User: A lone tryptophan stands out in this site on the ribosome-associated translation inhibitor RaiA, from a Verrucomicrobiota bacterium. How does this antibody Fv meet it?

Target: MKIQFRIRGLNASASLRAWLEQQLERLQSLIPVTTAEVVLEQQRDNAPAFRAHVHLAVPGPDIHAAARDHTLEAAWLKVAKNLRQQIERRKTRQQLRHKGHRQHPLTTSRWSGTPVAARV

Starting design: VH: QVQLLESGGKLVKPGGSLRLSCAASGFTFKKEYMIWIRQAPGKGLEWISYIGRSGSTTIYADSLMGRFTISRDNAKNSLYLQMNSLRTEDTAVYYCARHGLPPGGPFPPATIISHWGQGTLVTVSS VL: DIVMTQSPLSLPVTPGEPASISCRSSQSLVNVFFGDLFEWYLQKPGQSPQLLIYLVSKRYSGVPDRFSGSGSGTDFTLKISRVEAEDAGVYYCMQGFGSTETFGGGTKVEIK

Co-folded model of the target and the binder:
């Protein structure tokens, strides 16, 4: 996963960058991500002043989330929650389609291997 | 254990160029953030550059004025510093360092400069 | 840039006595999420620097408990309860709050 930060009007400490990259890697464990573009900014004319915006390049439609808050970390946490929810909805739909298409009641009964409890 | 070994420091004339290398071992290099720090003779420590895990995020001290480029090759476990338009004030011992997370550290984890190489001396003089 | 100012610049110490080093930052180092992003490093004669303390007061692995850090915001202190000969060297504070990191000018501890 390639990560691109665009940071405006604020300090993004090494600790913050490391933590954000770890959060993005957790998202990649849920869905393949090729590129993550992260915009972080402080806009002093706005309330709340901190904005985070993430764009994930993934198979199929790309995923976007944005949020504002009174701290950058809080804005990020809102974005991360939204991204996780989008990913999980996509995965749940995909898993239900696969289970529905791959299992047939008669086929599974033939594979059970139930021991013969015959006492003769 | 963790080892960082800088090389490439030598005497260069002002205006010249030089590429420093840092060979890393004893840890998963591609998962770590790396930095260069320098120390002029008899002077203090100066952080000069940072590179993220993939190499796509780089940050430089303003004092470098765009003259240096940090890079990494994760397949070779190597960190690099390309230095151009060298000046006498660039004379220093150059350290590569692992900018990692403390083992078993607090949550959320704050980064530290955990391991330093032995340094390589760059001398810029006529 | 965040300026880190250390005092004293030189500190002669008798073995077995306490030592105290101060560092002041030009702005608060408090991050509401991570805490105070402040560290102490030691460079012994002829050696590369080594980490002593991070997040103001947390000792790095292998650092003896005679080293302690304290402070908050802009004012920080490193104390050595009983100085040993091996503690000689230059001590640097460092801030990790900004996008760029800066070191203090150093405090040279000499054993007398």
């Amino acid at each position: 996963m390639k990560i691109q930060f665009r940071i405006r009007g604020l300090n993004a400490s090494a600790s913050l960058r490391a933590w954000l990259e770890q959060q993005l890697e957790r998202l990649q464990s849920l869905i393949p991500v090729t590129t993550a573009e992260v915009v972080l900014e402080q806009q002093r004319d706005n309330a709340p002043a901190f904005r985070a915006h993430v764009h994930l390049a993934v198979p199929g439609p790309d995923i976007h989330a944005a949020a504002r808050d009174h701290t950058l970390e809080a804005a990020w946490l809102k974005v991360a929650k939204n991204l996780r929810q989008q990913i999980e909805r996509r995965k749940t739909r995909q898993q239900l389609r696969h289970k529905g298409h791959r299992q047939h009641p008669l086929t599974t009964s033939r594979w059970s291997g139930t021991p013969v409890a015959a006492r003769v | 254990q963790v080892q960082l070994l800088e090389s490439g420091g030598k005497l260069v004339k002002p205006g010249g160029s030089l590429r420093l290398s840092c060979a890393a071992s004893g840890f998963t290099f591609k998962k770590e953030y790396m930095i260069w720090i320098r120390q002029a003779p008899g002077k203090g420590l100066e952080w000069i550059s940072y590179i993220g895990r993939s190499g796509s995020t780089t940050i430089y001290a303003d004092s470098l004025m765009g003259r240096f480029t940090i890079s990494r090759d994760n397949a070779k476990n190597s960190l690099y510093l390309q230095m151009n338009s060298l000046r006498t004030e660039d004379t220093a011992v150059y350290y590569c360092a692992r900018h990692g997370l403390p083992p078993g550290g607090p949550f959320p984890p704050a980064t530290i400069i955990s391991h330093w190489g032995q340094g390589t001396l760059v001398t810029v003089s006529s | 840039d965040i300026v880190m100012t250390q005092s004293p610049l030189s500190l002669p110490v008798t073995p077995g006595e306490p030592a105290s080093i101060s560092c002041r930052s030009s702005q608060s180092l408090v991050n509401v999420f991570f805490g105070d992003l402040f560290e102490w490093y030691l460079q012994k004669p002829g050696q590369s620097p080594q980490l002593l303390i991070y997040l103001v007061s947390k000792r790095y692995s292998g650092v003896p408990d005679r080293f302690s850090g304290s402070g908050s915001g802009t004012d920080f202190t490193l104390k050595i309860s009983r100085v040993e000969a091996e503690d000689a060297g230059v001590y640097y504070c460092m801030q990790g709050f900004g996008s760029t990191e800066t070191f203090g000018g150093g405090t040279k501890v000499e054993i007398k």

Model: Binding effects here are judged from computed structures of the complex, so neither poses nor outcomes are measured. With each chain numbered sequentially, light-chain F33 and F34 cover that tryptophan, target W19, while the heavy chain follows its helix from S15 to E25 and reaches a neighbouring strand. Each variant builds on the baseline, the best design so far, and only improvements carry forward.

User: Rate heavy-chain P109->L with light-chain L37->G and G98->P as positive, negative, or null for affinity.

Model: Strongly negative, by prediction. In the baseline, these residues respectively graze target Q22, rest against S15 and skirt N11 to A14. The variant cannot be placed reliably, so its contacts offer no explanation.

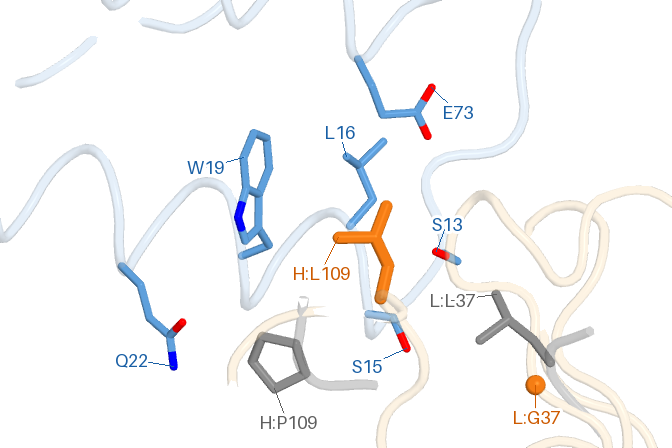
Heavy-chain P109->L and light-chain L37->G overlaid on the earlier pose near target S15 and Q22, with old side chains gray, new ones orange and target residues blue. Here and below, any dashes link polar atoms that lie close in one sampled model; the text goes by what most predictions agree on, which may be fewer bonds.

User: With heavy-chain T57->Y and light-chain S99->D, does the binder hold on any differently?

Model: Yes, its predicted hold is far weaker. Heavy-chain 57 leaves target F5 to hydrogen-bond with R17, which loses its packing against heavy-chain Y50. The aspartate keeps serine's bond to the target A12 backbone. Neither change can be blamed alone.

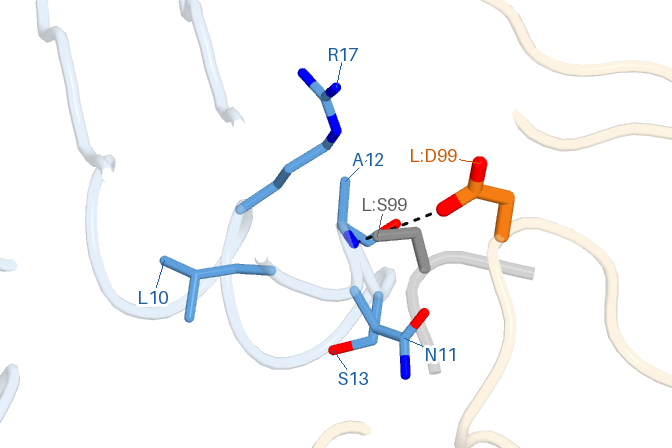
Light-chain S99->D near target A12 and R17.

User: Is heavy-chain G100->D plus T111->A an upgrade?

Model: No, a predicted downgrade. Alanine keeps the backbone hydrogen bond to target S15 but lacks threonine's hydroxyl for the second bond, a plausible cost. Heavy-chain 100 makes no lasting contact either way.

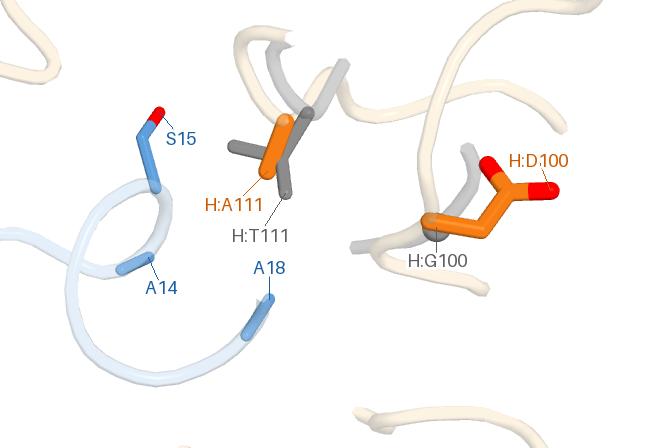
Heavy-chain T111->A and G100->D with target A14, S15 and A18.

User: Say we engineer in heavy-chain Y33->L and T57->Y with light-chain F97->V. Gain, loss, or no real change?

Model: A predicted gain, and the new baseline. Where threonine met only target F5, heavy-chain Y57 spans I3, F5, R17 and E21, its ring bridging strand and helix. It also hydrogen-bonds to E21, perhaps replacing the bond lost with heavy-chain Y33. The leucine stays against target A18, and the valine settles onto N11. The same tyrosine appears in an earlier losing variant, so context seems to matter.

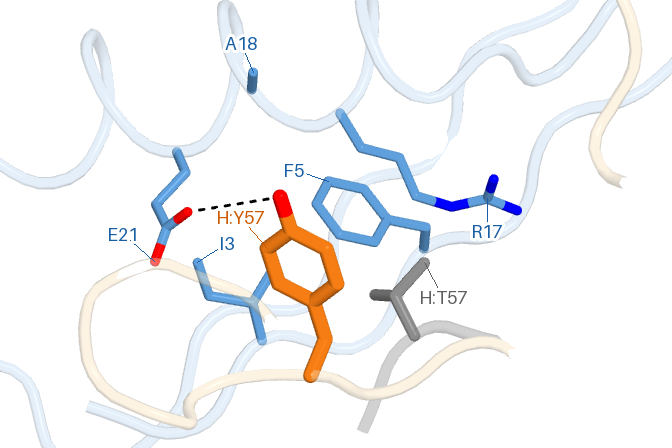
Heavy-chain T57->Y among target I3, F5, R17 and E21.

User: How would you rate heavy-chain T111->Q with light-chain G96->I and E101->F for affinity?

Model: Strongly negative, the predictions say. The threonine hydrogen-bonds to target S15, and both light-chain positions lie at the edge of A14. Larger residues may crowd this end of the helix, but no dependable pose confirms that.

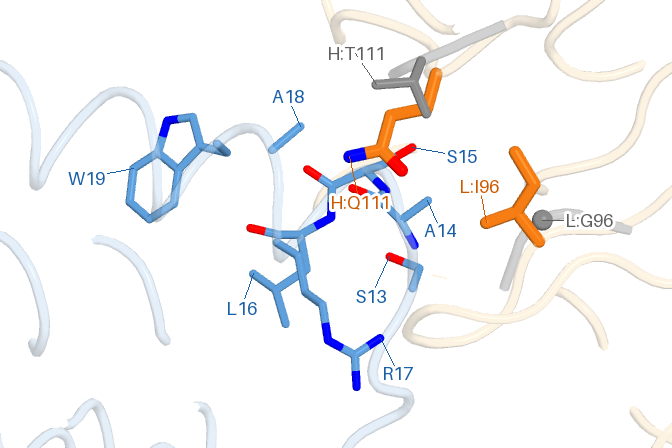
Heavy-chain T111->Q and light-chain G96->I overlaid on the earlier pose near target S13, A14 and S15.

User: If we swap in heavy-chain L101->F and F107->K, does the hold differ?

Model: Yes, it is predicted to hold better, and both changes join the baseline. The leucine has no stable contact, whereas phenylalanine lies against target A18 and W19, a nonpolar patch suited to a ring. Lysine gives up a glancing contact with target E73. The new ring is the likelier contributor, though it is not tested alone.

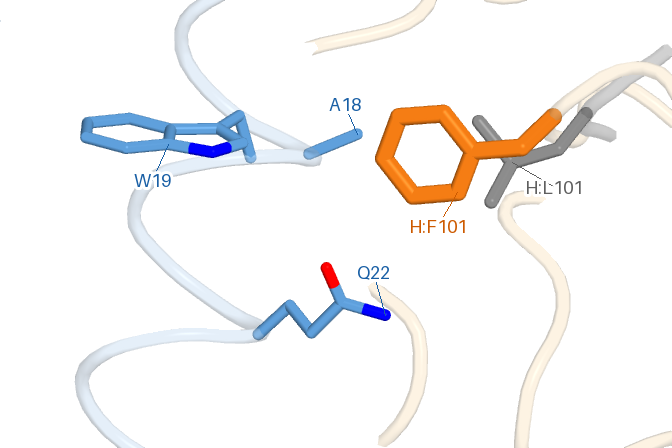
Heavy-chain L101->F beside target A18, W19 and Q22.

User: Is heavy-chain F101->Y with light-chain N31->T and L37->K an upgrade?

Model: No, a modelled downgrade. Tyrosine only brushes target A18 and W19, perhaps because its hydroxyl suits that patch poorly. Lysine gains a hydrogen bond to target S15, but heavy-chain T111 loses its packing there. Light-chain 31 stays disengaged.

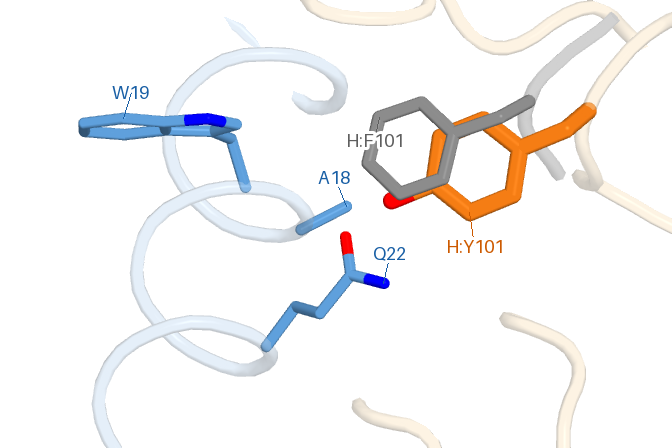
Heavy-chain F101->Y beside target A18, W19 and Q22.

User: Suppose we introduce heavy-chain G52->A with light-chain V97->P and S99->D. Gain, loss, or neither?

Model: A computed loss. Aspartate trades the bond to target A12 for a salt bridge with R17, while alanine still grazes E21 and proline still meets N11. These contacts don't explain the loss, though replacing glycine or adding proline could strain the loops.

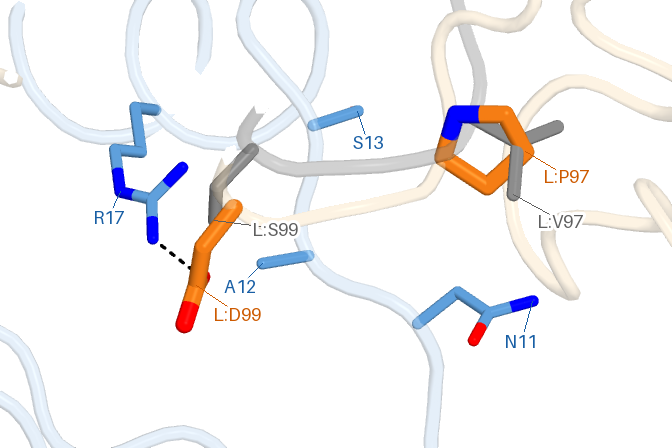
Light-chain V97->P and S99->D near target N11, A12 and R17.

User: Rate heavy-chain R53->G plus K107->F for affinity.

Model: Expected to be strongly negative. Glycine keeps the backbone bond to target E21 but loses arginine's packing there and its salt bridge with E25. Nearby bonds to target K2 and I3 also vanish. The restored phenylalanine reaches target W19, apparently without compensating.

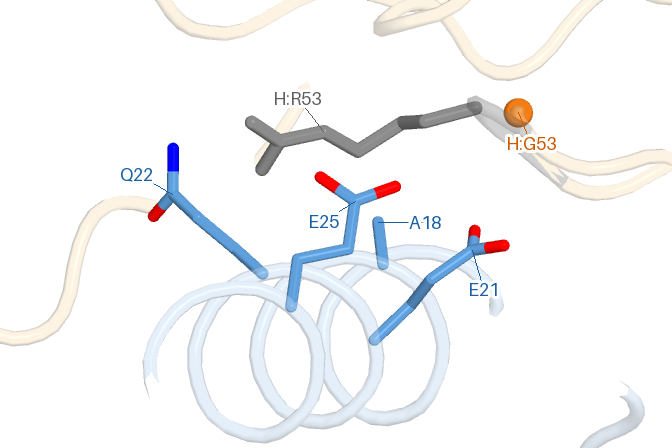
Heavy-chain R53->G near target E21 and E25.

User: Does the binder hold on differently with light-chain N31->D and S99->E?

Model: Yes, its modelled hold improves, making this the baseline. Previously disengaged, light-chain 31 now hydrogen-bonds to target N11. Glutamate gives up serine's bond to target A12 to form a salt bridge with R17 and lie against it, packing that the shorter aspartate does not show. Either change, or both, could be responsible.

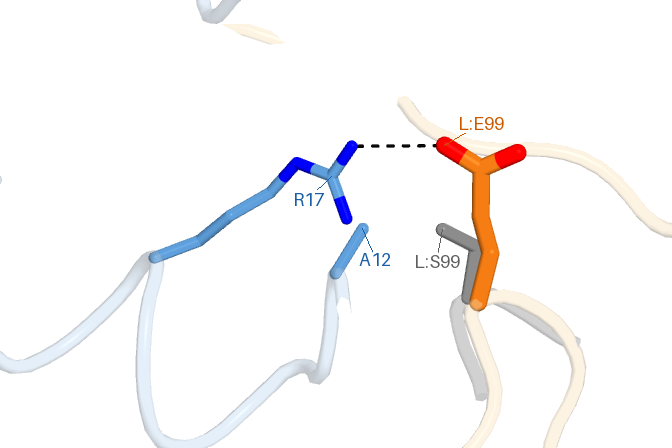
Light-chain S99->E near target A12 and R17.

User: Are heavy-chain Y50->L and S56->E with light-chain G96->P an upgrade?

Model: No, a predicted downgrade. Serine's hydrogen bond to target E21 gives way to two negative charges close together, and its backbone bond to I3 disappears. Leucine loses tyrosine's bond to target R17 and most contact with A14. Proline, like the glycine, stays peripheral.

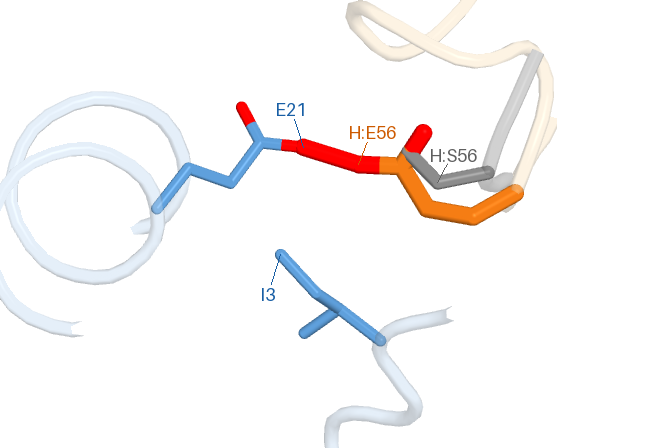
Heavy-chain S56->E near target I3 and E21, with the old binder overlaid on the new pose.

User: Say we make heavy-chain S56->Q and light-chain D31->R. Gain, loss, or no real change?

Model: A large predicted loss. Glutamine drops serine's bonds to target I3 and E21, and arginine drops aspartate's bond to N11. Both longer replacements at heavy-chain 56 lose the backbone pairing, suggesting that a small residue fits best.

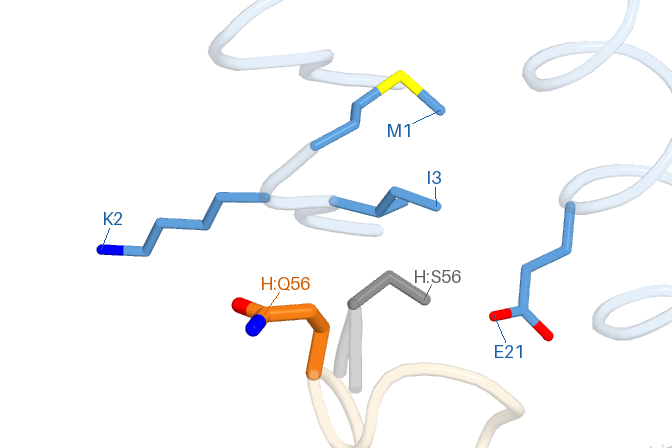
Heavy-chain S56->Q near target K2, I3 and E21.

User: Positive, negative, or null for light-chain D31->A with L37->Y?

Model: Negative, as modelled. Alanine cannot keep the hydrogen bond to target N11, and light-chain V97 also leaves that residue. Tyrosine meets target S15 more fully than leucine does, but that seems insufficient.

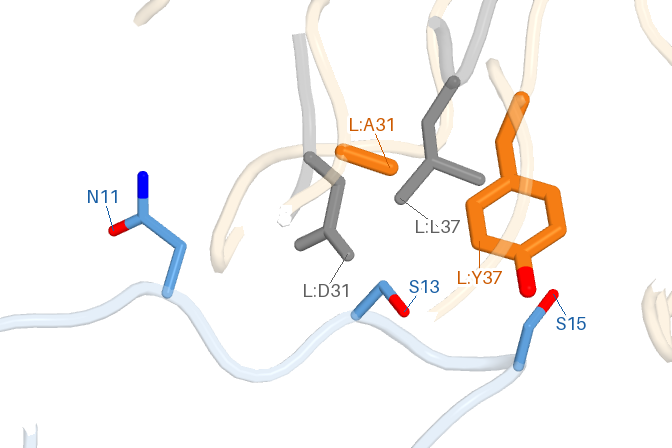
Light-chain L37->Y and D31->A near target N11, S13 and S15.

User: If we swap in heavy-chain I59->L with light-chain V32->I and L37->I, does the hold differ?

Model: Not really; it is predicted to be about the same, so the baseline stays. These similar nonpolar residues preserve, respectively, the packing against target R17, the packing against F50, and the faint contact with S13 and S15.

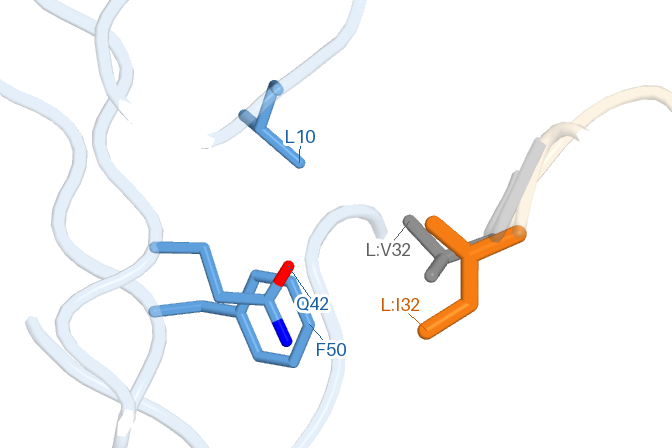
Light-chain V32->I near target L10, Q42 and F50.

User: Is heavy-chain G52->I with light-chain G96->N and E99->W an upgrade?

Model: No, a steep computed downgrade. Tryptophan rests on target A12, forfeiting glutamate's salt bridge with R17. Isoleucine adds packing against target I3 and E21, but may displace its loop, since backbone bonds to K2 and I3 disappear. Asparagine remains marginal.

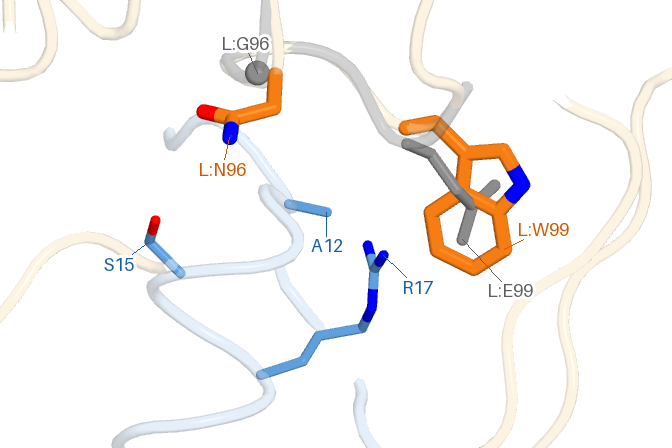
Light-chain E99->W and G96->N near target A12, S15 and R17.

User: Suppose we engineer in heavy-chain G52->R and Y57->V. Gain, loss, or neither?

Model: An expected loss. Arginine forms a salt bridge with target E21, which glycine only skims, yet valine loses tyrosine's contacts with F5, R17 and E21. The backbone bonds to the target strand go again.

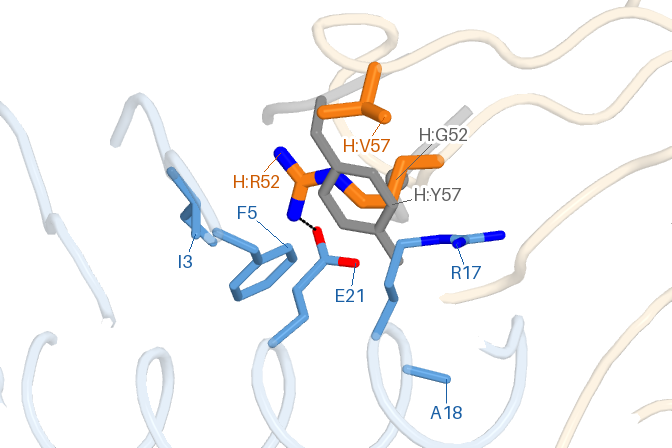
Heavy-chain Y57->V and G52->R among target I3, F5, R17 and E21.

User: Rate heavy-chain G52->Y and P109->W with light-chain F33->I for affinity.

Model: Strongly negative, by prediction. From marginal positions, tyrosine reaches target R17 and E21, and tryptophan reaches Q22. Isoleucine keeps target W19 and L72 but loses E73. The bonds to target K2 and I3 break, as in each variant with a bulky heavy-chain 52, which may outweigh the added packing.

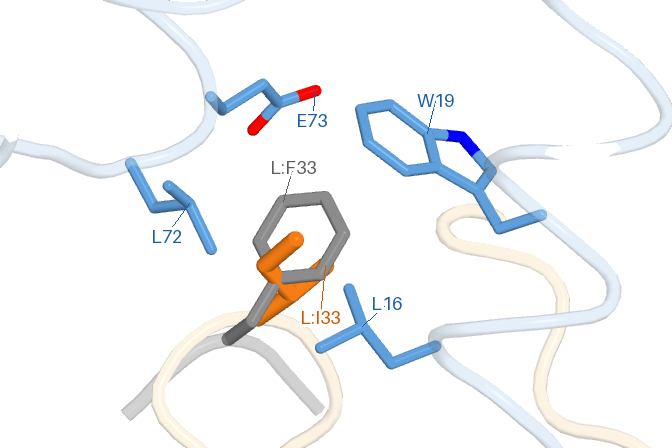
Light-chain F33->I near target W19, L72 and E73.

User: Which design comes out best overall?

Model: The one carrying heavy-chain Y33->L, T57->Y, L101->F and F107->K with light-chain N31->D, F97->V and S99->E. It is predicted to bind far better than the start, and its interface is modelled with confidence.

Final design: VH: QVQLLESGGKLVKPGGSLRLSCAASGFTFKKELMIWIRQAPGKGLEWISYIGRSGSYTIYADSLMGRFTISRDNAKNSLYLQMNSLRTEDTAVYYCARHGFPPGGPKPPATIISHWGQGTLVTVSS VL: DIVMTQSPLSLPVTPGEPASISCRSSQSLVDVFFGDLFEWYLQKPGQSPQLLIYLVSKRYSGVPDRFSGSGSGTDFTLKISRVEAEDAGVYYCMQGVGETETFGGGTKVEIK

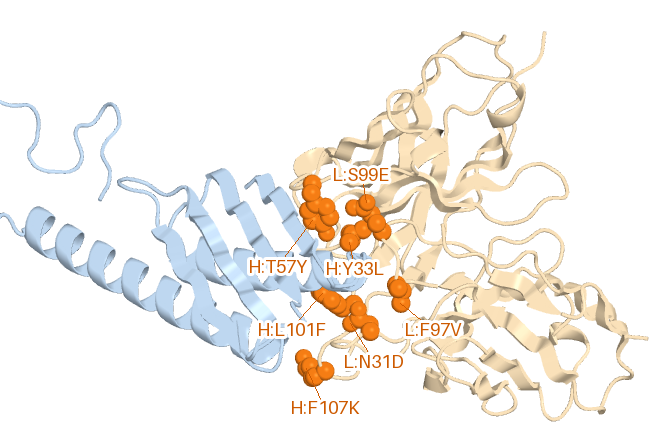
The whole final complex, with the target pale blue, the binder pale orange and side chains that differ from the start as orange spheres.

User: What does this target want from a binder?

Model: The predictions favor aromatic rings around the helix: heavy-chain Y57 between target F5, R17 and E21, with heavy-chain F101 and light-chain F33 on W19. They favor complementary charges, heavy-chain R53 facing target E25 and light-chain E99 facing R17. Compact polar residues supply hydrogen bonds: heavy-chain S56 to target I3 and E21, heavy-chain T111 to S15, and light-chain D31 to N11.

Because the changes come in groups, each preference is an inference. The predictions lean against replacing the glycines at heavy-chain 52 and light-chain 96, placing an acid beside target E21, or adding bulk at the expense of the backbone bonds to target K2 and I3.